The surface this nanobody covers on its target, a co-chaperone DjlA N-terminal domain-containing protein, consists of helices and a short stretch of loop. It mixes hydrophobic side chains with serines, asparagines and a few charges.

Target sequence: MSDTPSLTAQDALVALMIAVSASDENIRTSELVKISNMVNHLPVFAEYGDNLSGISSTVFDLLEQEDGLDALFGLIREALPERLYETAYALACDVAAADGNVTEGEGRMLEEIRYELKVDRLHAAAIERGARARHLTL

Starting binder: QWQLVESGGGLVQAGGSLRLSCTASGFTVSRILMGWYRQTAGNEREWVAFIFDEGSLRYADSVKGRFTISRDNAKNTVYLQMNSLKPEDTAVYYCAAIDVLPNAYTHWGQGTPVTVSS

This is the structural model for those sequences.
Amino acid sequence: MSDTPSLTAQDALVALMIAVSASDENIRTSELVKISNMVNHLPVFAEYGDNLSGISSTVFDLLEQEDGLDALFGLIREALPERLYETAYALACDVAAADGNVTEGEGRMLEEIRYELKVDRLHAAAIERGARARHLTL
Amino acid sequence: QWQLVESGGGLVQAGGSLRLSCTASGFTVSRILMGWYRQTAGNEREWVAFIFDEGSLRYADSVKGRFTISRDNAKNTVYLQMNSLKPEDTAVYYCAAIDVLPNAYTHWGQGTPVTVSS
Repeated sequence: MSDTPSLTAQDALVALMIAVSASDENIRTSELVKISNMVNHLPVFAEYGDNLSGISSTVFDLLEQEDGLDALFGLIREALPERLYETAYALACDVAAADGNVTEGEGRMLEEIRYELKVDRLHAAAIERGARARHLTL
Repeated sequence: QWQLVESGGGLVQAGGSLRLSCTASGFTVSRILMGWYRQTAGNEREWVAFIFDEGSLRYADSVKGRFTISRDNAKNTVYLQMNSLKPEDTAVYYCAAIDVLPNAYTHWGQGTPVTVSS
């Protein structure tokens, strides 16, 4: 137990972002680049050990399993303190908004995240609007 | 400067095989997430396969069991072995390198066309 690596809060945030990107059949490189940019620049990832590739592999493995999404949320809730649940939702929204169009699969994933992390509906709406506003182009 | 050069495309009959190559310069393929995408006219690029820096492999459902991604680190080259080709596999195939650090950026090759005739 203590002699094996455990999922960190930072790993859980990365896993959630990857899951949004992988939520439909076509994995877009723009979304992977967005995730990498957020990991490299956001304060919540300060001193993160750059485990993006390893976390991606784990998420892809889980999502191929029949009950893998339930297992993924279990891992996230174990690793992520509740005070960061809205942060997690905000990052997920930014990934989904990265190329200007939220796919049907990404939309369903965002709804699942909101329910599983108990994000207040008014807060979720504000977060979604903020993500959209940040990704509009001239 | 990072460069990717694809080769190996061409015309092949349905049921046939091709091997695509992607030779990299400016970086080491074993340290970067490498993949193959394909594109038909009027559509966005479609993901085909990934090889991760630690060696794990992932495939789109449409190609599982028929395509194999691999790499040869000594030649700094990534391959896509395409077997049991179907007309639906006709596309321009692109090699991609997803640079995680220090610049989050996707590098693309020029593409190699593949035509599968019935």

All structures and binding changes here come from computational modelling, not measurement. Each variant is compared with the parent, the best design up to that point, and replacements are always in the binder.

Binder Phe52, in CDR2, rests against target Ser53, Ser56 and Phe60. Val100, in CDR3, touches target Leu52 and makes a backbone hydrogen bond to Ser36. Would the variant with serine in place of both Phe52 and Val100 bind the target better or worse than the parent?

Prediction: Worse than the parent. No reliable bound arrangement emerges, though the loss of hydrophobic bulk is a plausible cause.

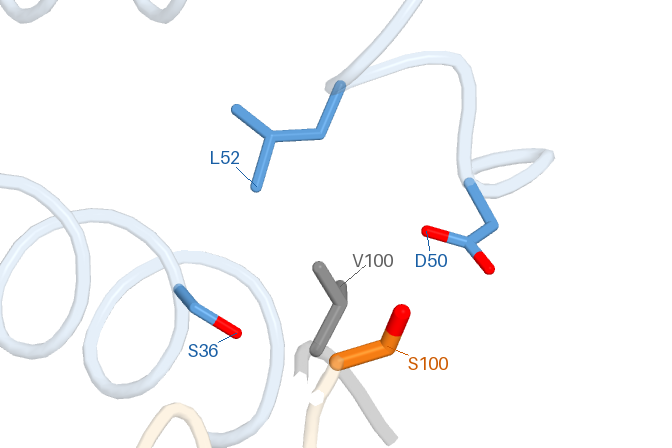
Serine (orange) in place of Val100 (gray), laid onto the parent's pose, with target Ser36, Asp50 and Leu52 (blue). Only one of the repeated predictions is pictured each time, with dashes for its possible hydrogen bonds; a bond that most other predictions lack is treated as absent in the text.

Next to Val100, binder Leu101 lies against target Asn40 and Asp50. What would leucine in place of Val100 and glycine in place of Leu101 do to target engagement?

Prediction: Probably much stronger engagement, and this variant becomes the parent. Leu100 keeps valine's contacts and adds packing against target Leu32 and Ser36, while the Gly101 backbone also bonds to Ser36. The longer leucine may fill the surface better, and glycine may let the loop settle closer.

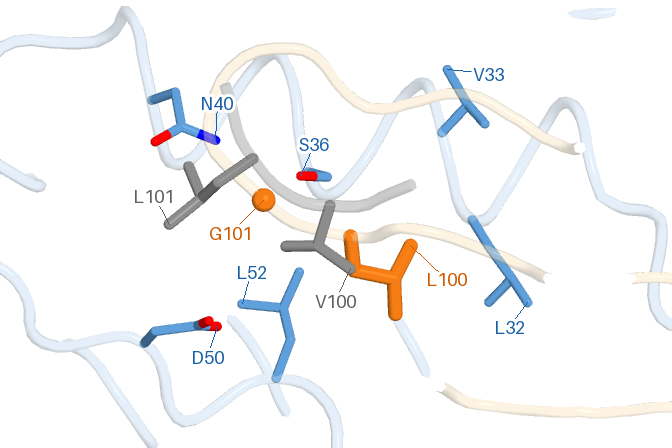
Leucine and glycine in place of Val100 and Leu101, with target Leu32, Ser36, Asn40 and Leu52.

Binder Pro102 grazes target Asn37 and Asn40, and Ala104 sits on target Val33. Do tyrosine in place of Pro102 and proline in place of Ala104 push affinity up or down?

Prediction: Neither direction, it seems, so the parent stays. Tyr102 packs and bonds with target Asn40, and Pro104 spans target Val33, Ser36 and Asn37. These added contacts leave the tie unexplained.

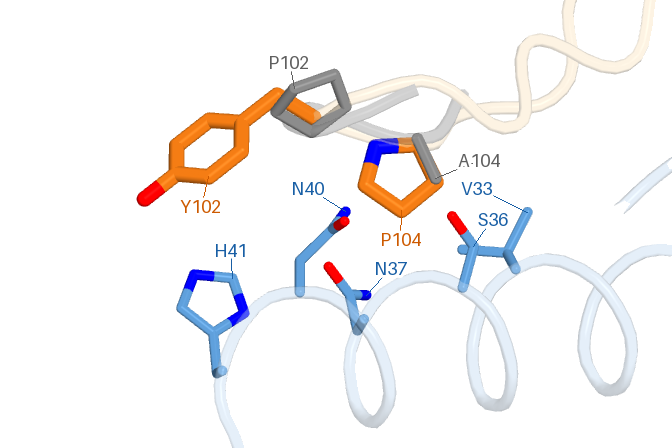
Tyrosine and proline in place of Pro102 and Ala104, with target Val33, Ser36, Asn37 and Asn40.

Take glutamine in place of Phe52, beside target Phe60, and valine in place of Ala104, on target Val33. Variant and parent bind about equally: true or false?

Prediction: False; the variant binds far worse. Gln52 hydrogen-bonds to target Ser53, Ser56 and Ser57 but leaves Phe60. Val104 reaches target Leu32 and Ser36, while Leu100 loses its backbone bond. The new polar contacts seem a poor exchange for aromatic packing, though valine may share the blame.

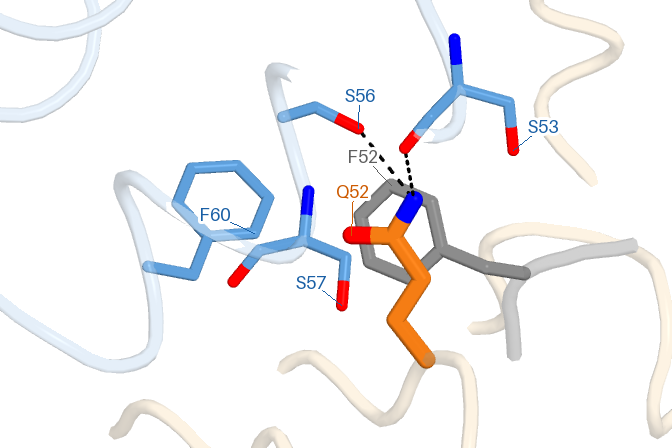
Glutamine in place of Phe52, with target Ser53, Ser56, Ser57 and Phe60.

Binder Glu54 hydrogen-bonds to target Ser57, and Ala104 still touches target Val33. Is there any binding penalty from serine in place of Glu54 and proline in place of Ala104?

Prediction: None; it is a bonus, and both are carried forward. Ser54 only brushes target Ser57, but Pro104 covers target Val33, Ser36 and Asn37, and the Pro102 backbone bonds to target Asn40. Proline may brace the loop, while dropping a negative charge may suit this rather acidic target.

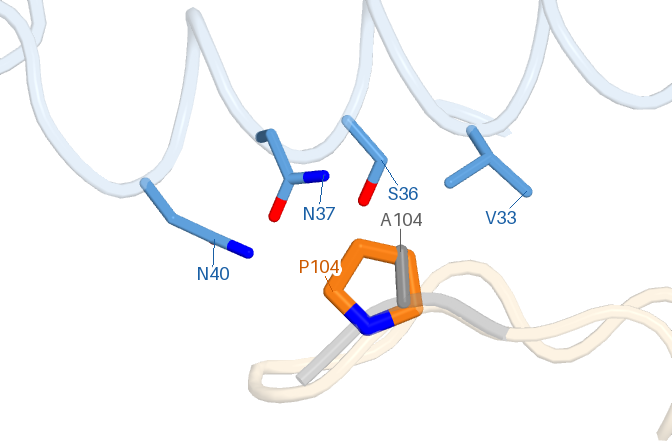
Proline in place of Ala104, with target Val33, Ser36, Asn37 and Asn40.

Binder Phe52 now meets target Ser56, Ser57 and Phe60; Leu100 sits among target Leu32, Ser36 and Leu52; Thr106 hydrogen-bonds to target Thr29. With tyrosine in place of Phe52 and isoleucine in place of both Leu100 and Thr106, is binding stronger or weaker?

Prediction: Much weaker, with no dependable pose to inspect. Isoleucine cannot form threonine's side-chain hydrogen bond, and the other replacements may spoil close fits.

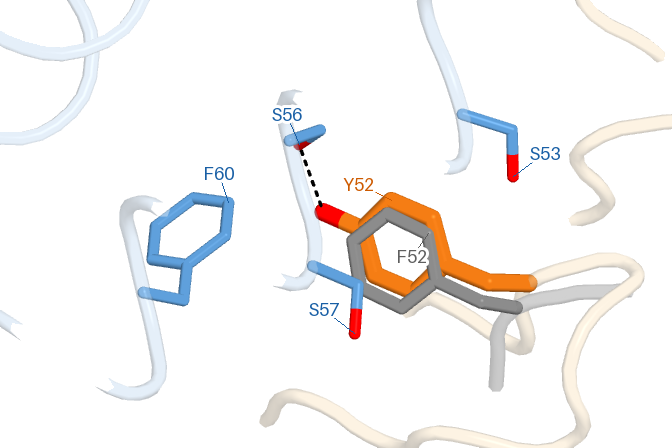
Tyrosine in place of Phe52, with target Ser53, Ser56, Ser57 and Phe60.

Binder Asp99 has no lasting contact, the Gly101 backbone bonds to target Ser36 and Asn40, and Pro104 lies along the same helix. With threonine in place of Asp99, serine in place of Gly101 and glycine in place of Pro104, how would the variant's hold on the target compare with the parent's?

Prediction: Worse. The binder shifts, with backbone bonds from Ser101 to target Asp50 and from Gly104 to target Ser36, and its framework loses polar links to target Asn26 and Arg28. Reshaping CDR3 apparently costs contacts elsewhere.

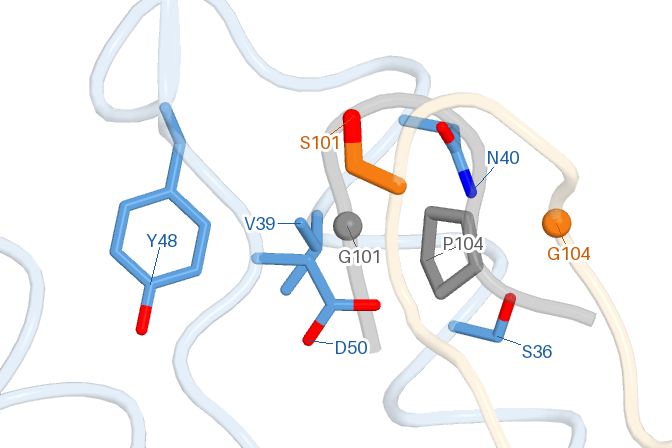
Serine and glycine in place of Gly101 and Pro104, the parent laid onto the new pose, with target Ser36, Asn40 and Asp50.

Binder Ile32, in CDR1, makes no regular contact, whereas Pro104 covers target Val33, Ser36 and Asn37. What follows for engagement from valine in place of Ile32 and glycine in place of Pro104?

Prediction: Probably weaker engagement. Val32 stays off the target, and Gly104 merely skims proline's patch. Losing the ring's packing and stiffness is the likelier cause.

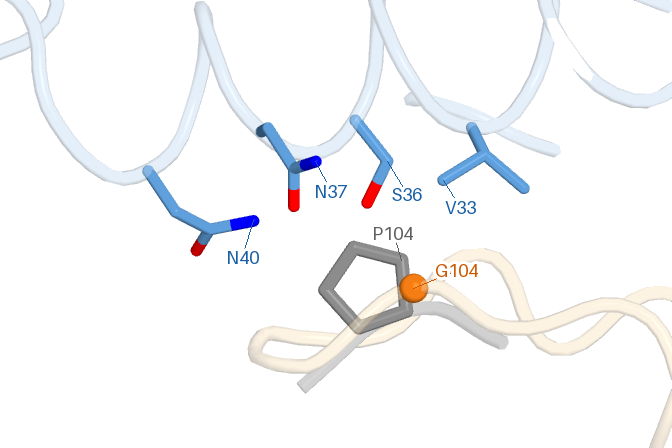
Glycine in place of Pro104, with target Val33, Ser36, Asn37 and Asn40.

Binder Phe52 leans on target Phe60 and nearby serines, while Asn103 hardly reaches target Asn40. Does serine in place of both Phe52 and Asn103 move affinity up or down?

Prediction: Sharply down. Ser52 hydrogen-bonds to target Ser57 but loses the ring's packing, and Ser103 remains peripheral. This suggests that position 52 needs a broad hydrophobic face.

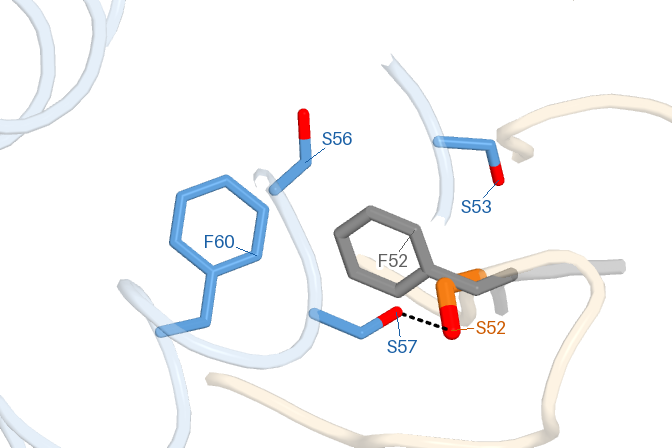
Serine in place of Phe52, with target Ser53, Ser56, Ser57 and Phe60.

Binder Asp53 hydrogen-bonds to target Ser53, with Phe52 and Asn103 placed as before. Glutamine in place of Phe52, leucine in place of Asp53 and serine in place of Asn103 leave binding about equal: true or false?

Prediction: False; the variant binds worse. Gln52 still touches target Phe60 but no longer packs against the serines, Leu53 gives up the hydrogen bond, and Ser103 is out of contact. A looser CDR2 is the probable reason.

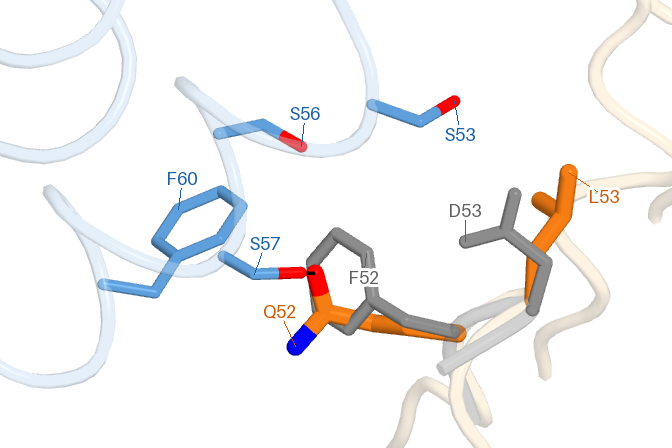
Glutamine and leucine in place of Phe52 and Asp53, with target Ser53, Ser56, Ser57 and Phe60.

Consider tryptophan in place of Asp53, the partner of target Ser53, and serine in place of Leu100, which bridges target Leu32 and Leu52. Is there any binding penalty?

Prediction: Yes, a large one, and the binder cannot be placed with confidence. Tryptophan may crowd a polar spot, while serine may leave the target leucines uncovered.

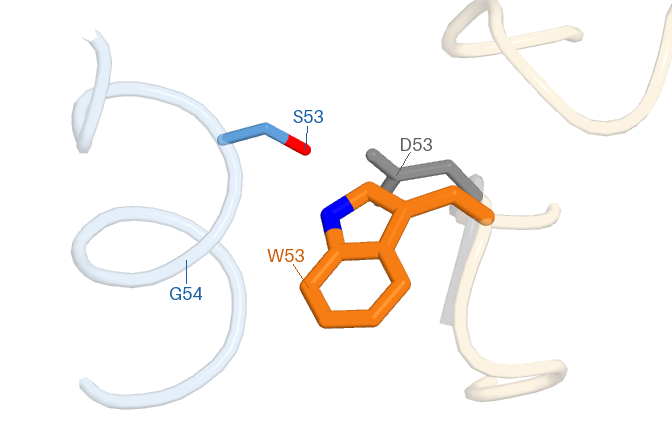
Tryptophan in place of Asp53, laid onto the parent's pose, with target Ser53 and Gly54.

Binder Met34 has no persistent target contact, unlike Pro104 on its helix. Do valine in place of Met34 and glycine in place of Pro104 make a stronger or weaker binder?

Prediction: Weaker. Val34 gains no contact, Gly104 only grazes the helix, and Thr106 loses its hydrogen bond to target Thr29. The missing proline again looks responsible, although valine could disturb the nanobody's core.

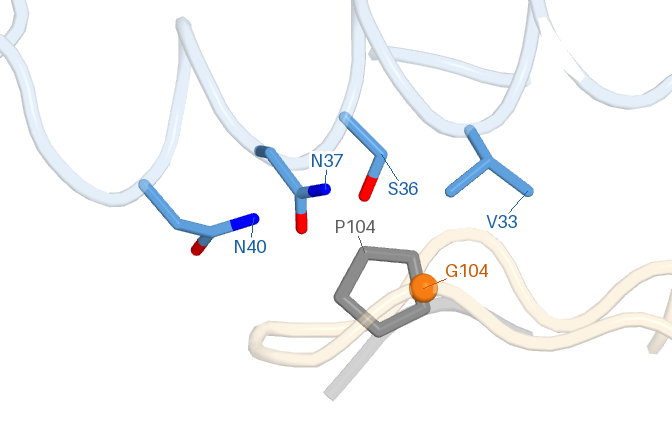
Glycine in place of Pro104, beside target Val33, Ser36, Asn37 and Asn40.

Binder Arg58 lies against target Phe60 and Glu64 and forms a salt bridge with target Asp61; Thr106 bonds to target Thr29. Would the variant with methionine in place of Arg58 and histidine in place of Thr106 bind the target better or worse than the parent?

Prediction: Far worse, without a trustworthy pose. Methionine cannot keep the salt bridge, and histidine may be too bulky beside target Thr29; either could matter.

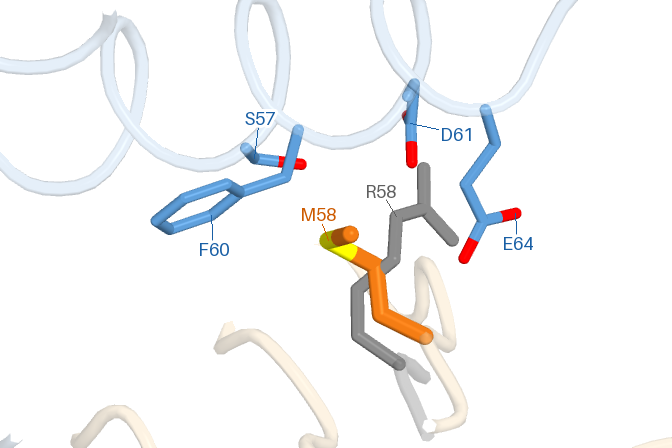
Methionine in place of Arg58, with target Ser57, Phe60, Asp61 and Glu64.

Binder Arg58 pairs with target Asp61, the Pro102 backbone bonds to target Asn40, and Tyr105 brushes target Val33. How would histidine in place of Arg58, lysine in place of Pro102 and glycine in place of Tyr105 affect engagement?

Prediction: Probably much stronger engagement, making this the new parent. His58 packs against target Phe60 and hydrogen-bonds to target Asp61 and Glu64, while Ser54 gains a bond to target Ser57. Lys102 and Gly105 keep their predecessors' contacts. Histidine's fit is the most visible explanation, but lysine's charge or glycine's flexibility could contribute.

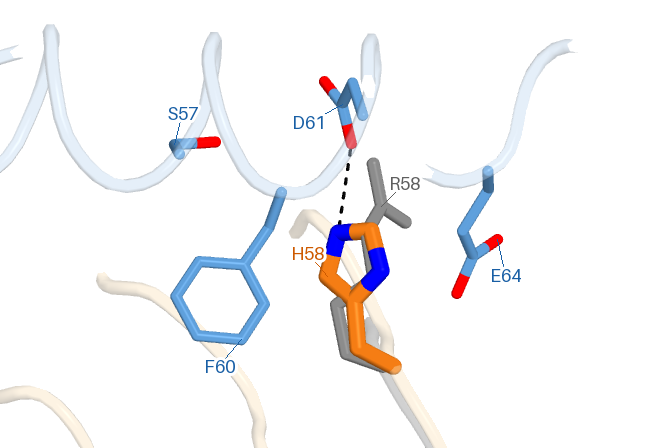
Histidine in place of Arg58, with target Ser57, Phe60, Asp61 and Glu64.

Binder Leu33 skims target Leu32, while Gly101 and Pro104 hold the helix around target Ser36. Isoleucine in place of Leu33, serine in place of Gly101 and glycine in place of Pro104 leave binding about equal: true or false?

Prediction: False; the variant binds far worse. Ile33 scarcely meets target Ser53, Ser101 loses the backbone bonds to target Ser36 and Asn40, and Gly104 loses contact. CDR3 probably no longer lies snugly on the helix.

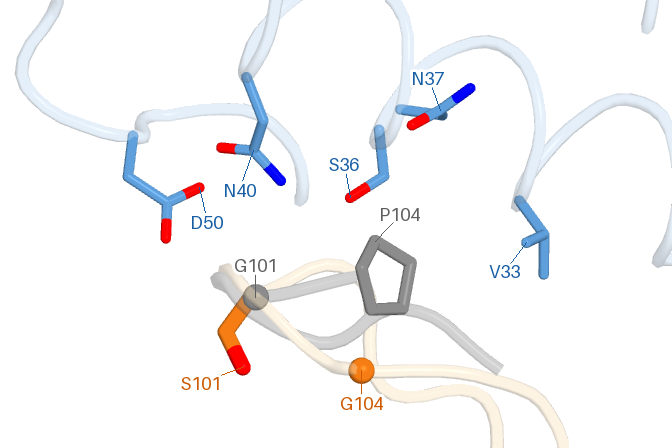
Serine and glycine in place of Gly101 and Pro104, with target Val33, Ser36, Asn37, Asn40 and Asp50.

Binder Asp53 still bonds to target Ser53, and Pro104 covers target Val33, Ser36 and Asn37. Is there any binding penalty from serine in place of Asp53 and glycine in place of Pro104?

Prediction: Yes, a heavy one. No convincing pose is available to explain it, but CDR2 and CDR3 may both lose their grip.

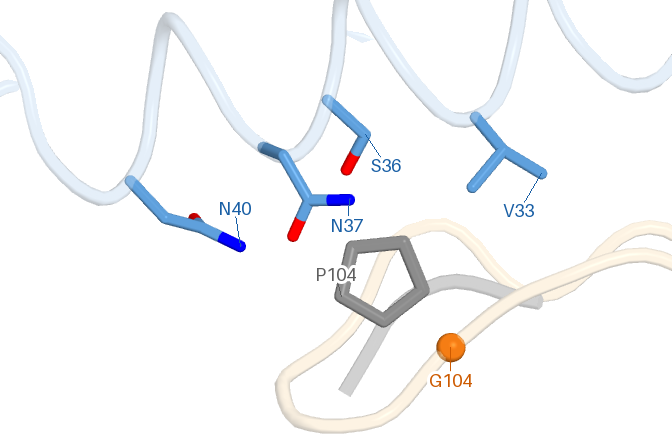
Glycine in place of Pro104, laid onto the parent's pose, with target Val33, Ser36, Asn37 and Asn40.

The best design overall, predicted to bind far better than the start, carries Ser54, His58, Leu100, Gly101, Lys102, Pro104 and Gly105.

Final binder: QWQLVESGGGLVQAGGSLRLSCTASGFTVSRILMGWYRQTAGNEREWVAFIFDSGSLHYADSVKGRFTISRDNAKNTVYLQMNSLKPEDTAVYYCAAIDLGKNPGTHWGQGTPVTVSS

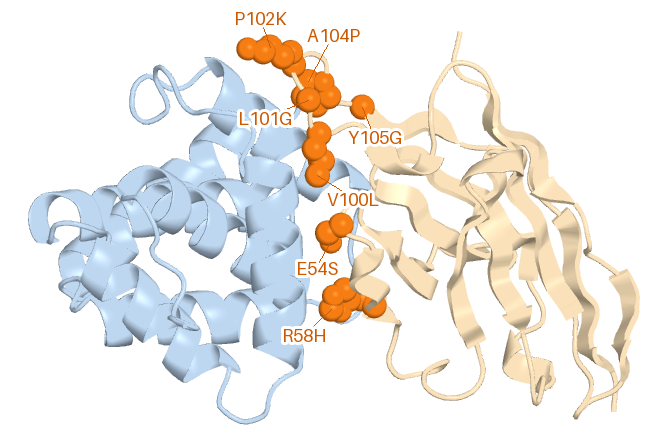
The final complex, target pale blue and binder pale orange, with side chains that differ from the start as orange spheres.

Because replacements always come in groups, the preferences of single positions are inferences. In CDR3, the predictions favor leucine at 100 between target Leu32 and Leu52, glycine at 101 for backbone bonds to target Ser36 and Asn40, and proline at 104 against target Val33, Ser36 and Asn37. In CDR2, they favor phenylalanine at 52 against target Phe60, short polar residues at 53 and 54 (aspartate and serine) facing the target's serines, and histidine at 58 beside target Asp61 and Glu64.

The best modelled interface also keeps binder Tyr37, Glu44, Arg45, Trp47 and Phe50 along the target loop from Asn26 to Arg28, and binder Ile98, Thr106 and Trp108 around target Thr29. The predictions go against variants with more polar residues at 52, bulky hydrophobic ones at 53, serine or isoleucine at 100, serine at 101, glycine at 104 or larger side chains at 106.